Mutating an antibody Fv against a DUF1874 domain-containing protein

The target is a DUF1874 domain-containing protein from Fervidicoccus sp.: MAERRRLVILNALPLNSIPLTHFCVDVKRIDTDFLRHLAKEAKSINAEIANYIRHEATVKLLNQLLNLSLEPSSGLYQWREGDRIVVITLKKPIRGQEVSEVKPEDLDIFHVYVSEVCY

The starting Fv, numbered sequentially along VH and along VL, is: VH: EVQLVESGGGLVKPGGSLRLSCAASGFTLSDHLSNWVRQAPGKGLEWVGRIRSKANGGPTDYAAPVKGRFTISRDDSKNTLYLQMNSLKSEDTAVYYCTTAILNRKNGRSIFYWGQGTLVTVSS VL: QSVLTQPPSVSGAPGQRVTISCTGSSSNIGIEPGVYWYQQLPGTAPKLIIYGEGERPSGVPDRFSASKSGPSASLAITGLQAEDEADYYCQSFDVWLGNASVFGTGTKVTVL

Predicted starting complex, target first:
Amino acid sequence: MAERRRLVILNALPLNSIPLTHFCVDVKRIDTDFLRHLAKEAKSINAEIANYIRHEATVKLLNQLLNLSLEPSSGLYQWREGDRIVVITLKKPIRGQEVSEVKPEDLDIFHVYVSEVCY
Amino acid sequence: EVQLVESGGGLVKPGGSLRLSCAASGFTLSDHLSNWVRQAPGKGLEWVGRIRSKANGGPTDYAAPVKGRFTISRDDSKNTLYLQMNSLKSEDTAVYYCTTAILNRKNGRSIFYWGQGTLVTVSS
Amino acid sequence: QSVLTQPPSVSGAPGQRVTISCTGSSSNIGIEPGVYWYQQLPGTAPKLIIYGEGERPSGVPDRFSASKSGPSASLAITGLQAEDEADYYCQSFDVWLGNASVFGTGTKVTVL
């Protein structure tokens, strides 16, 4: 089970989960078409798709977009070198109102690359 | 001055073993990710494997053709990288290079430094 | 199985410009910040000539430049000189392979 590759879905990158004293972070804004491509690649190579998003409406949208069965998660992400990371955030804050539906245009989506080598 | 010097190449029969060394100077090897890369005669460059920095726990990874036969290690007290090659095959014949990624702090980009290479010939 | 595709050869007369393509995928060149380029003269070790987003190591002339677009990268040599006759390799890192190095197939540059 060691070295199974991961596509990791986060709402934020927790810097304190990275056990390096010096590292580089590269961040690229991506769209939903590229996110679908990443999910298809992950499935084709039998990579783990690990969700750490707690917000239920966002997870529901991701399942529809990516044809997955993710569960909302309150687990703590621990970085592992080689993780392919996607950070997904809502453009508008949630203010205690019930949010029953999230649309693709409501999201900011980032590909995040953490490495001890600064390419 | 950063230097990497490979040694230990030679002629070996199929099924044999050989250990390559890569002596580093001008920097602390264990602070960095290092690779072994090989080049068969008249062919291109092929990644063999790597060892990550001590800060990242020093895990190793290998290309499929060598997995289970080759082992990368590092001796921090000697500032030296090793490649142990077992169960050698004729297709392992190549010049073997060590290479280390070192951050250029002036621009925030890593430079890969290479040794001169050492030739391994696997032949009956 | 990540391999970056390069043309087997390109040629040019002295003073001309040549370009070398390097084609990968969205898991390497298409997502990585930079692409590395090496020059290998006959009988010698590879020499790094481009790193990062087109940076040149000390001593590499500015007639070497690089660019990338999507899953493809390009090395350009302007003012081609006899000493540029060599093999050239690109390098990227495949995110699905834990950033394992992937190399191009190599391009021989011939100076006519």

All structures and binding outcomes here are computational predictions, and none has been measured in an experiment.

The first variant, VH G108L in CDR-H3, is predicted to bind worse than the starting design and is dropped. The glycine only grazes target C118, and the leucine cannot be placed reliably in the model. The loop may need glycine's flexibility or small size, but the contacts do not explain the result.

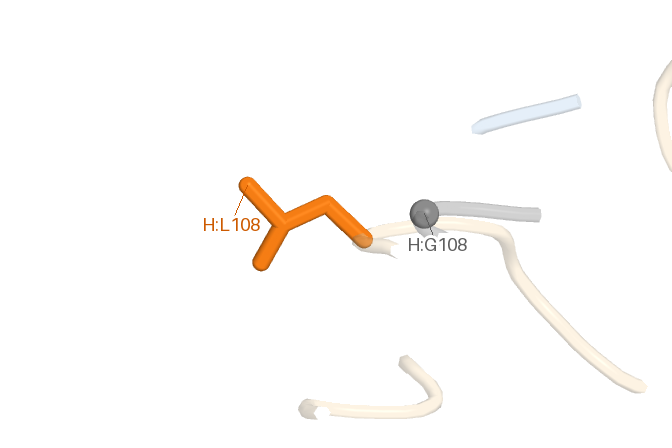
VH G108L, with the old side chain gray and the new one orange; target residues, blue in other close-ups, are too distant to be drawn. Throughout, dashed lines are the polar contacts of just the one model drawn; the description keeps to bonds found in a majority of the models.

VL V95P, in CDR-L3, comes out ahead in the prediction and becomes the best design so far. Proline rests against target R84, as valine did. The contacts change in CDR-L1 instead: VL S27 takes over the hydrogen bonds to target E41 and R84 from VL S26, which also lets go of target H37, and VL I31 settles against target K28. Proline restricts the backbone, so it may help by adjusting how these neighbouring loops sit.

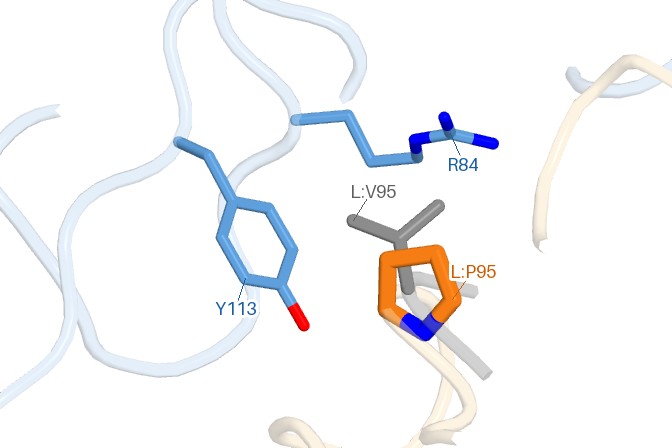
VL V95P beside target R84 and Y113.

With VH S110Y, in CDR-H3, the modelled interface deteriorates sharply. Serine lies against target V117 and C118 and hydrogen-bonds to the C118 backbone through both its own backbone and its hydroxyl. Tyrosine keeps only the V117 contact, while VH L103 loses target C118 and VH R109 loses target Y119. The ring is probably too bulky for a place where the two backbones run so close, and serine stays.

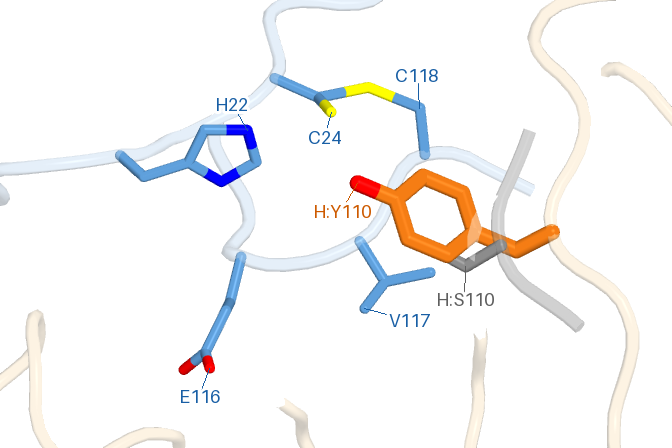
VH S110Y with target H22, C24, E116, V117 and C118.

Combining VH L33I, in CDR-H1, with VH S110D gives a better predicted binder, and both mutations are carried forward. Isoleucine keeps leucine's contact with target E116 but gives up V117. Aspartate, small and polar like serine, preserves the fit against target V117 and C118 and the hydrogen bonds to the C118 backbone. Further off, VL E32 gains a hydrogen bond and close contact with target Y119, and VL N99 bonds to target E81. Neither mutation can be credited alone.

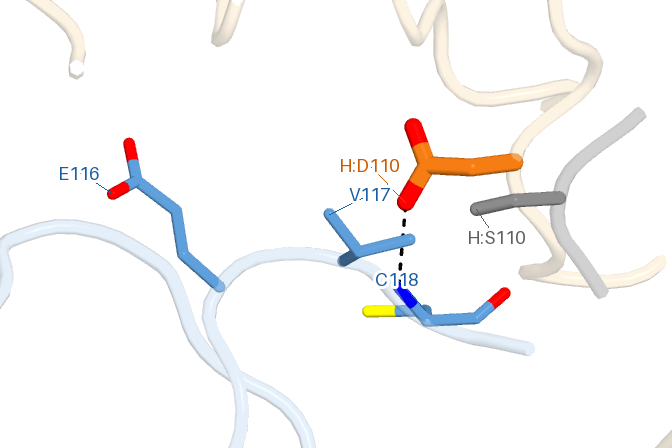
VH S110D beside target E116, V117 and C118.

VL S27V, in CDR-L1, comes out behind in the prediction and is not kept. Serine hydrogen-bonds to target E41 through its side chain and to target R84 through its backbone. Valine, which has no hydroxyl, only brushes these residues. New contacts elsewhere, including a salt bridge between VL E32 and target R84, apparently fail to make up for removing the glutamate's polar partner.

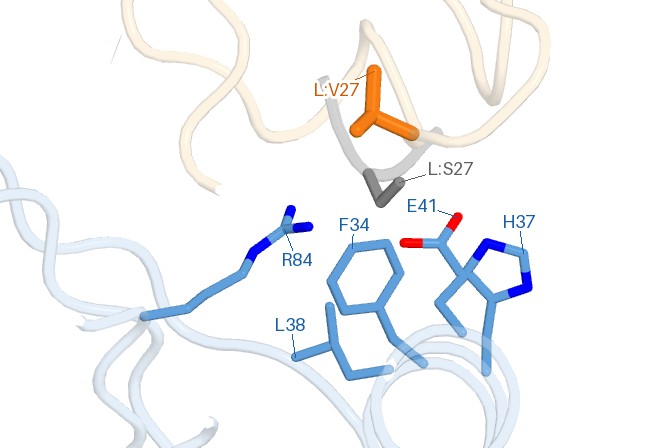
VL S27V with target F34, H37, L38, E41 and R84.

A variant pairing VH N56A, in CDR-H2, with the reversion VL P95V is predicted to bind much worse. The asparagine touches target L20 and hydrogen-bonds to target E116 and the T21 backbone, whereas the short, nonpolar alanine hardly reaches this surface. Proline at VL 95 by now meets target R84 and Y113; valine exchanges Y113 for G82, and VL S27 loses its hydrogen bonds. Both mutations plausibly contribute, though their shares cannot be separated.

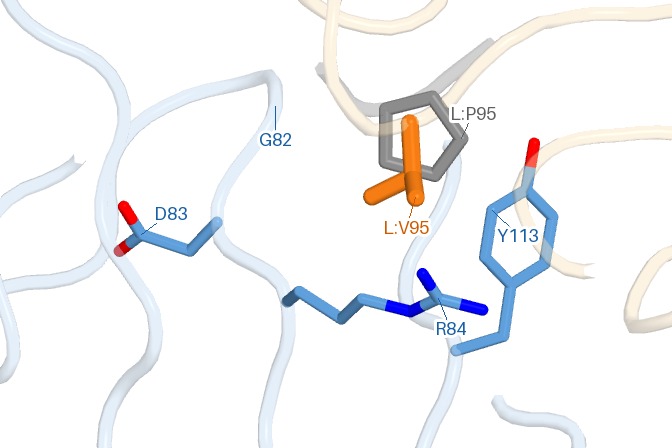
VL P95V with target G82, D83, R84 and Y113.

When VH L103F and the reversion VH D110S are made together in CDR-H3, the modelled interface improves, giving a new best design so far. Leucine only skims target H22 and C118, but the broader phenylalanine ring lies against both, as suits an aromatic group beside a histidine ring and a sulfur atom. Serine makes the same contacts as aspartate, and VH A101 regains an earlier contact with target V117. The contacts point to phenylalanine, although this pair alone cannot establish it as the cause.

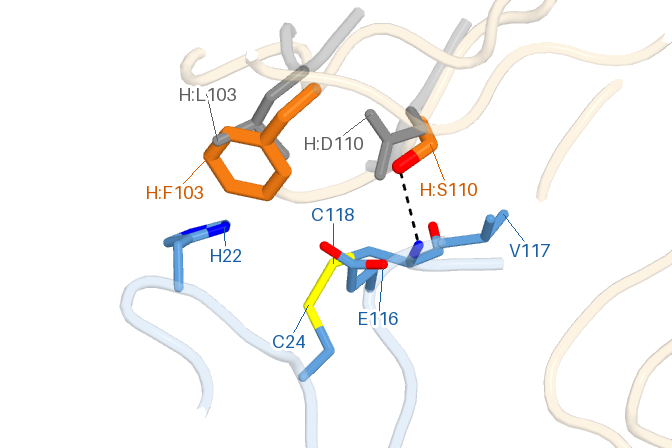
VH L103F and D110S with target H22, C24, E116, V117 and C118.

VL W96L, in CDR-L3, is predicted to be severely damaging. Tryptophan spreads across target L7, E41, A42, I45, A47 and R84, where a helix lies beside strands, and donates a hydrogen bond to E41. Leucine reaches only target R5 and I45. This largely hydrophobic patch with an acidic edge seems to call for both the breadth of the indole ring and its NH group, and leucine supplies neither.

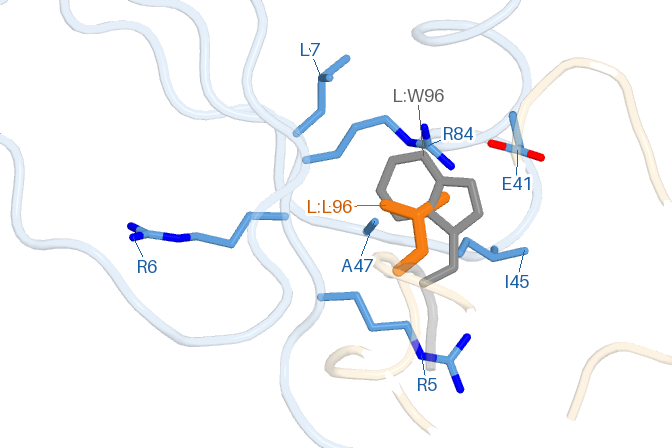
VL W96L with target R5, L7, E41, I45, A47 and R84.

The double mutation VL I31P and P33Y, in CDR-L1, yields a far poorer predicted binder. Isoleucine touches target K28, F34 and H111 and makes a backbone hydrogen bond to K28; the proline replacing it merely leans on K28. At VL 33, the original proline fits against target D26, Y113 and Y119, of which tyrosine keeps only Y119. Either set of losses could account for the decline.

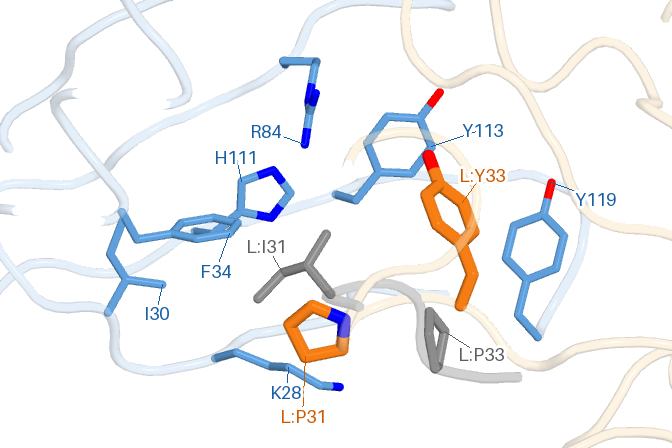
VL I31P and P33Y with target K28, F34, H111, Y113 and Y119.

On its own, VL P33Y also falls far behind the best design so far in the prediction. Tyrosine here touches target Y113 and Y119 but loses D26. Around it, VL E32 and Y36 come away from target Y119, and VL S27 loses its backbone bond to target R84. The compact proline probably shapes the loop and leaves room for its neighbours in a way that a large aromatic side chain cannot.

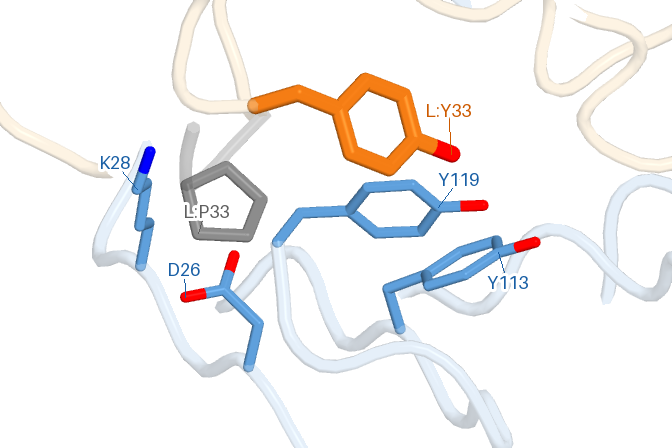
VL P33Y with target D26, K28, Y113 and Y119.

The other half of the pair, VL I31P, is likewise predicted to bind much worse. Proline still finds target F34 and H111 and adds I30, but it loses both the contact and the backbone hydrogen bond with K28. VL S27 also loses its bonds to target E41 and R84. Nonpolar contact alone seems insufficient here, and proline's missing backbone NH and restricted geometry are likely reasons.

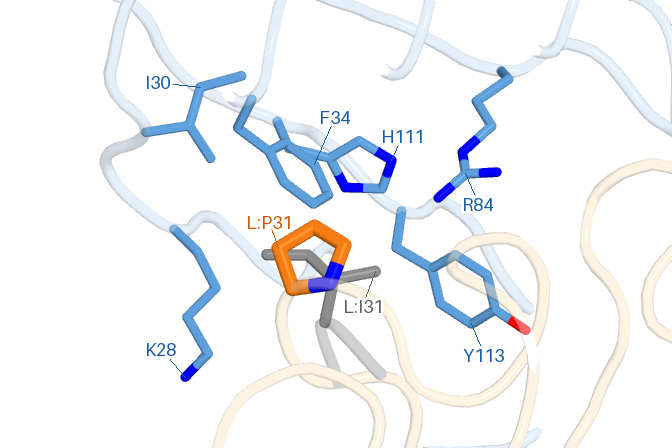
VL I31P with target K28, I30, F34 and H111.

With the reversion VH F103L alongside VL P33Y, the modelled interface deteriorates greatly. Leucine keeps target C118 but loses H22, and tyrosine again gives up target D26, with CDR-L1 shedding hydrogen bonds to target H37 and R84. Since VL P33Y is already very costly alone, this variant says little about the leucine.

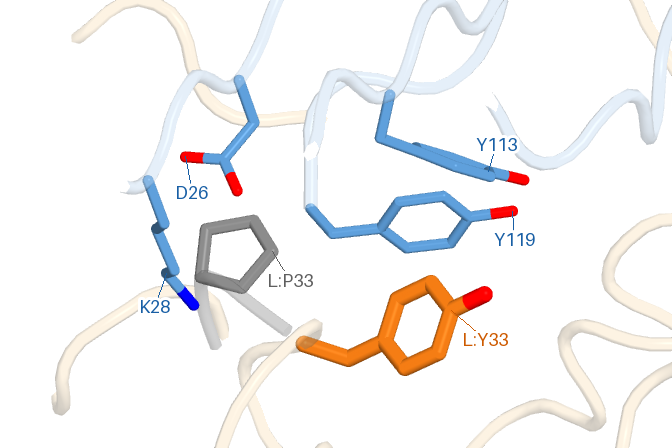
VL P33Y, in the variant that also carries VH F103L, with target D26, K28, Y113 and Y119.

VH F103L by itself is a much poorer predicted binder. The smaller side chain touches target C118 without reaching H22, and VL E32 slips off target Y119. With serine unchanged at VH 110, this comparison isolates the value of phenylalanine, which probably comes from spanning H22 and C118.

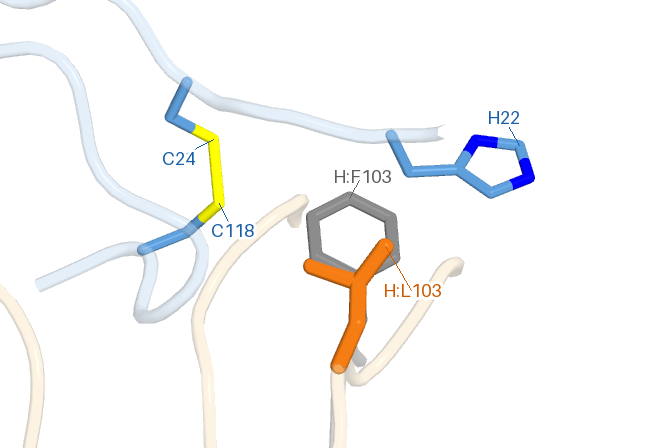
VH F103L beside target H22, C24 and C118.

Making the reversion VH I33L together with VL I31P is predicted to be highly damaging. Leucine recovers target V117 while keeping E116, but the proline now has no stable contact with the target. CDR-L1 also loses the hydrogen bonds from VL S27 to target E41 and R84 and from the VL E32 backbone to target K28. Given its effect alone, the proline is the likely cause, and the leucine does not rescue it.

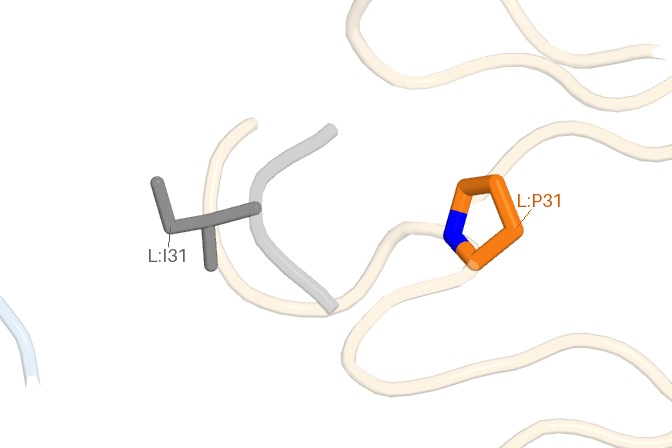
VL I31P, with the old binder laid onto the new pose and no target residue near enough to be drawn.

VH I33L combined with VL W96L comes out far behind in the prediction. Leucine at VH 33 again adds target V117. Leucine at VL 96 keeps only target I45 from the tryptophan's patch and loses the hydrogen bond to E41. It gains a backbone hydrogen bond with target R5, which also forms a salt bridge with VL E32, but these appear to be poor substitutes for the indole ring.

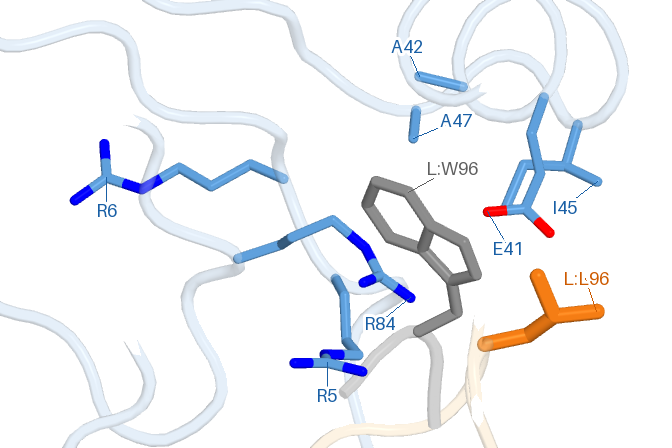
VL W96L, in the variant that also carries VH I33L, with target R5, E41, A42, I45 and R84.

The best design overall comes from the variant that introduces VH L103F and restores VH S110, and it differs from the start by VH L33I, VH L103F and VL V95P. It is predicted to bind far better than the starting design, with moderate confidence in the modelled interface.

Its sequence is: VH: EVQLVESGGGLVKPGGSLRLSCAASGFTLSDHISNWVRQAPGKGLEWVGRIRSKANGGPTDYAAPVKGRFTISRDDSKNTLYLQMNSLKSEDTAVYYCTTAIFNRKNGRSIFYWGQGTLVTVSS VL: QSVLTQPPSVSGAPGQRVTISCTGSSSNIGIEPGVYWYQQLPGTAPKLIIYGEGERPSGVPDRFSASKSGPSASLAITGLQAEDEADYYCQSFDPWLGNASVFGTGTKVTVL

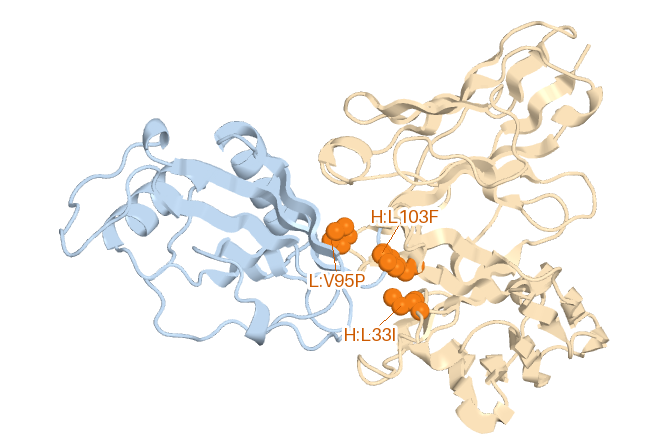
The whole final complex, with the target pale blue, the binder pale orange and the side chains that differ from the start as orange spheres.

On the VL side, the predictions favor a tryptophan at position 96 that covers the target patch around L7, A42 and I45 and bonds to E41. They also favor proline at VL 95 against target R84 and Y113, proline at VL 33 against target D26, Y113 and Y119, and a small hydrogen-bond donor at VL 27 facing target E41. VL 31 suits a hydrophobic residue such as isoleucine that meets target F34 and H111 while its backbone bonds to K28.

On the VH side, the predictions favor an aromatic ring at position 103 across target H22 and C118, and a small polar residue, serine or aspartate, at position 110 to pair with the C118 backbone. Glycine is preferred to leucine at VH 108, while the support for VH I33 and N56 is weaker because they change only in pairs. The changes to avoid are bulk at VH 110 or VL 33, proline at VL 31, loss of the hydroxyl at VL 27, and shrinking the aromatic rings at VL 96 or VH 103 to leucine.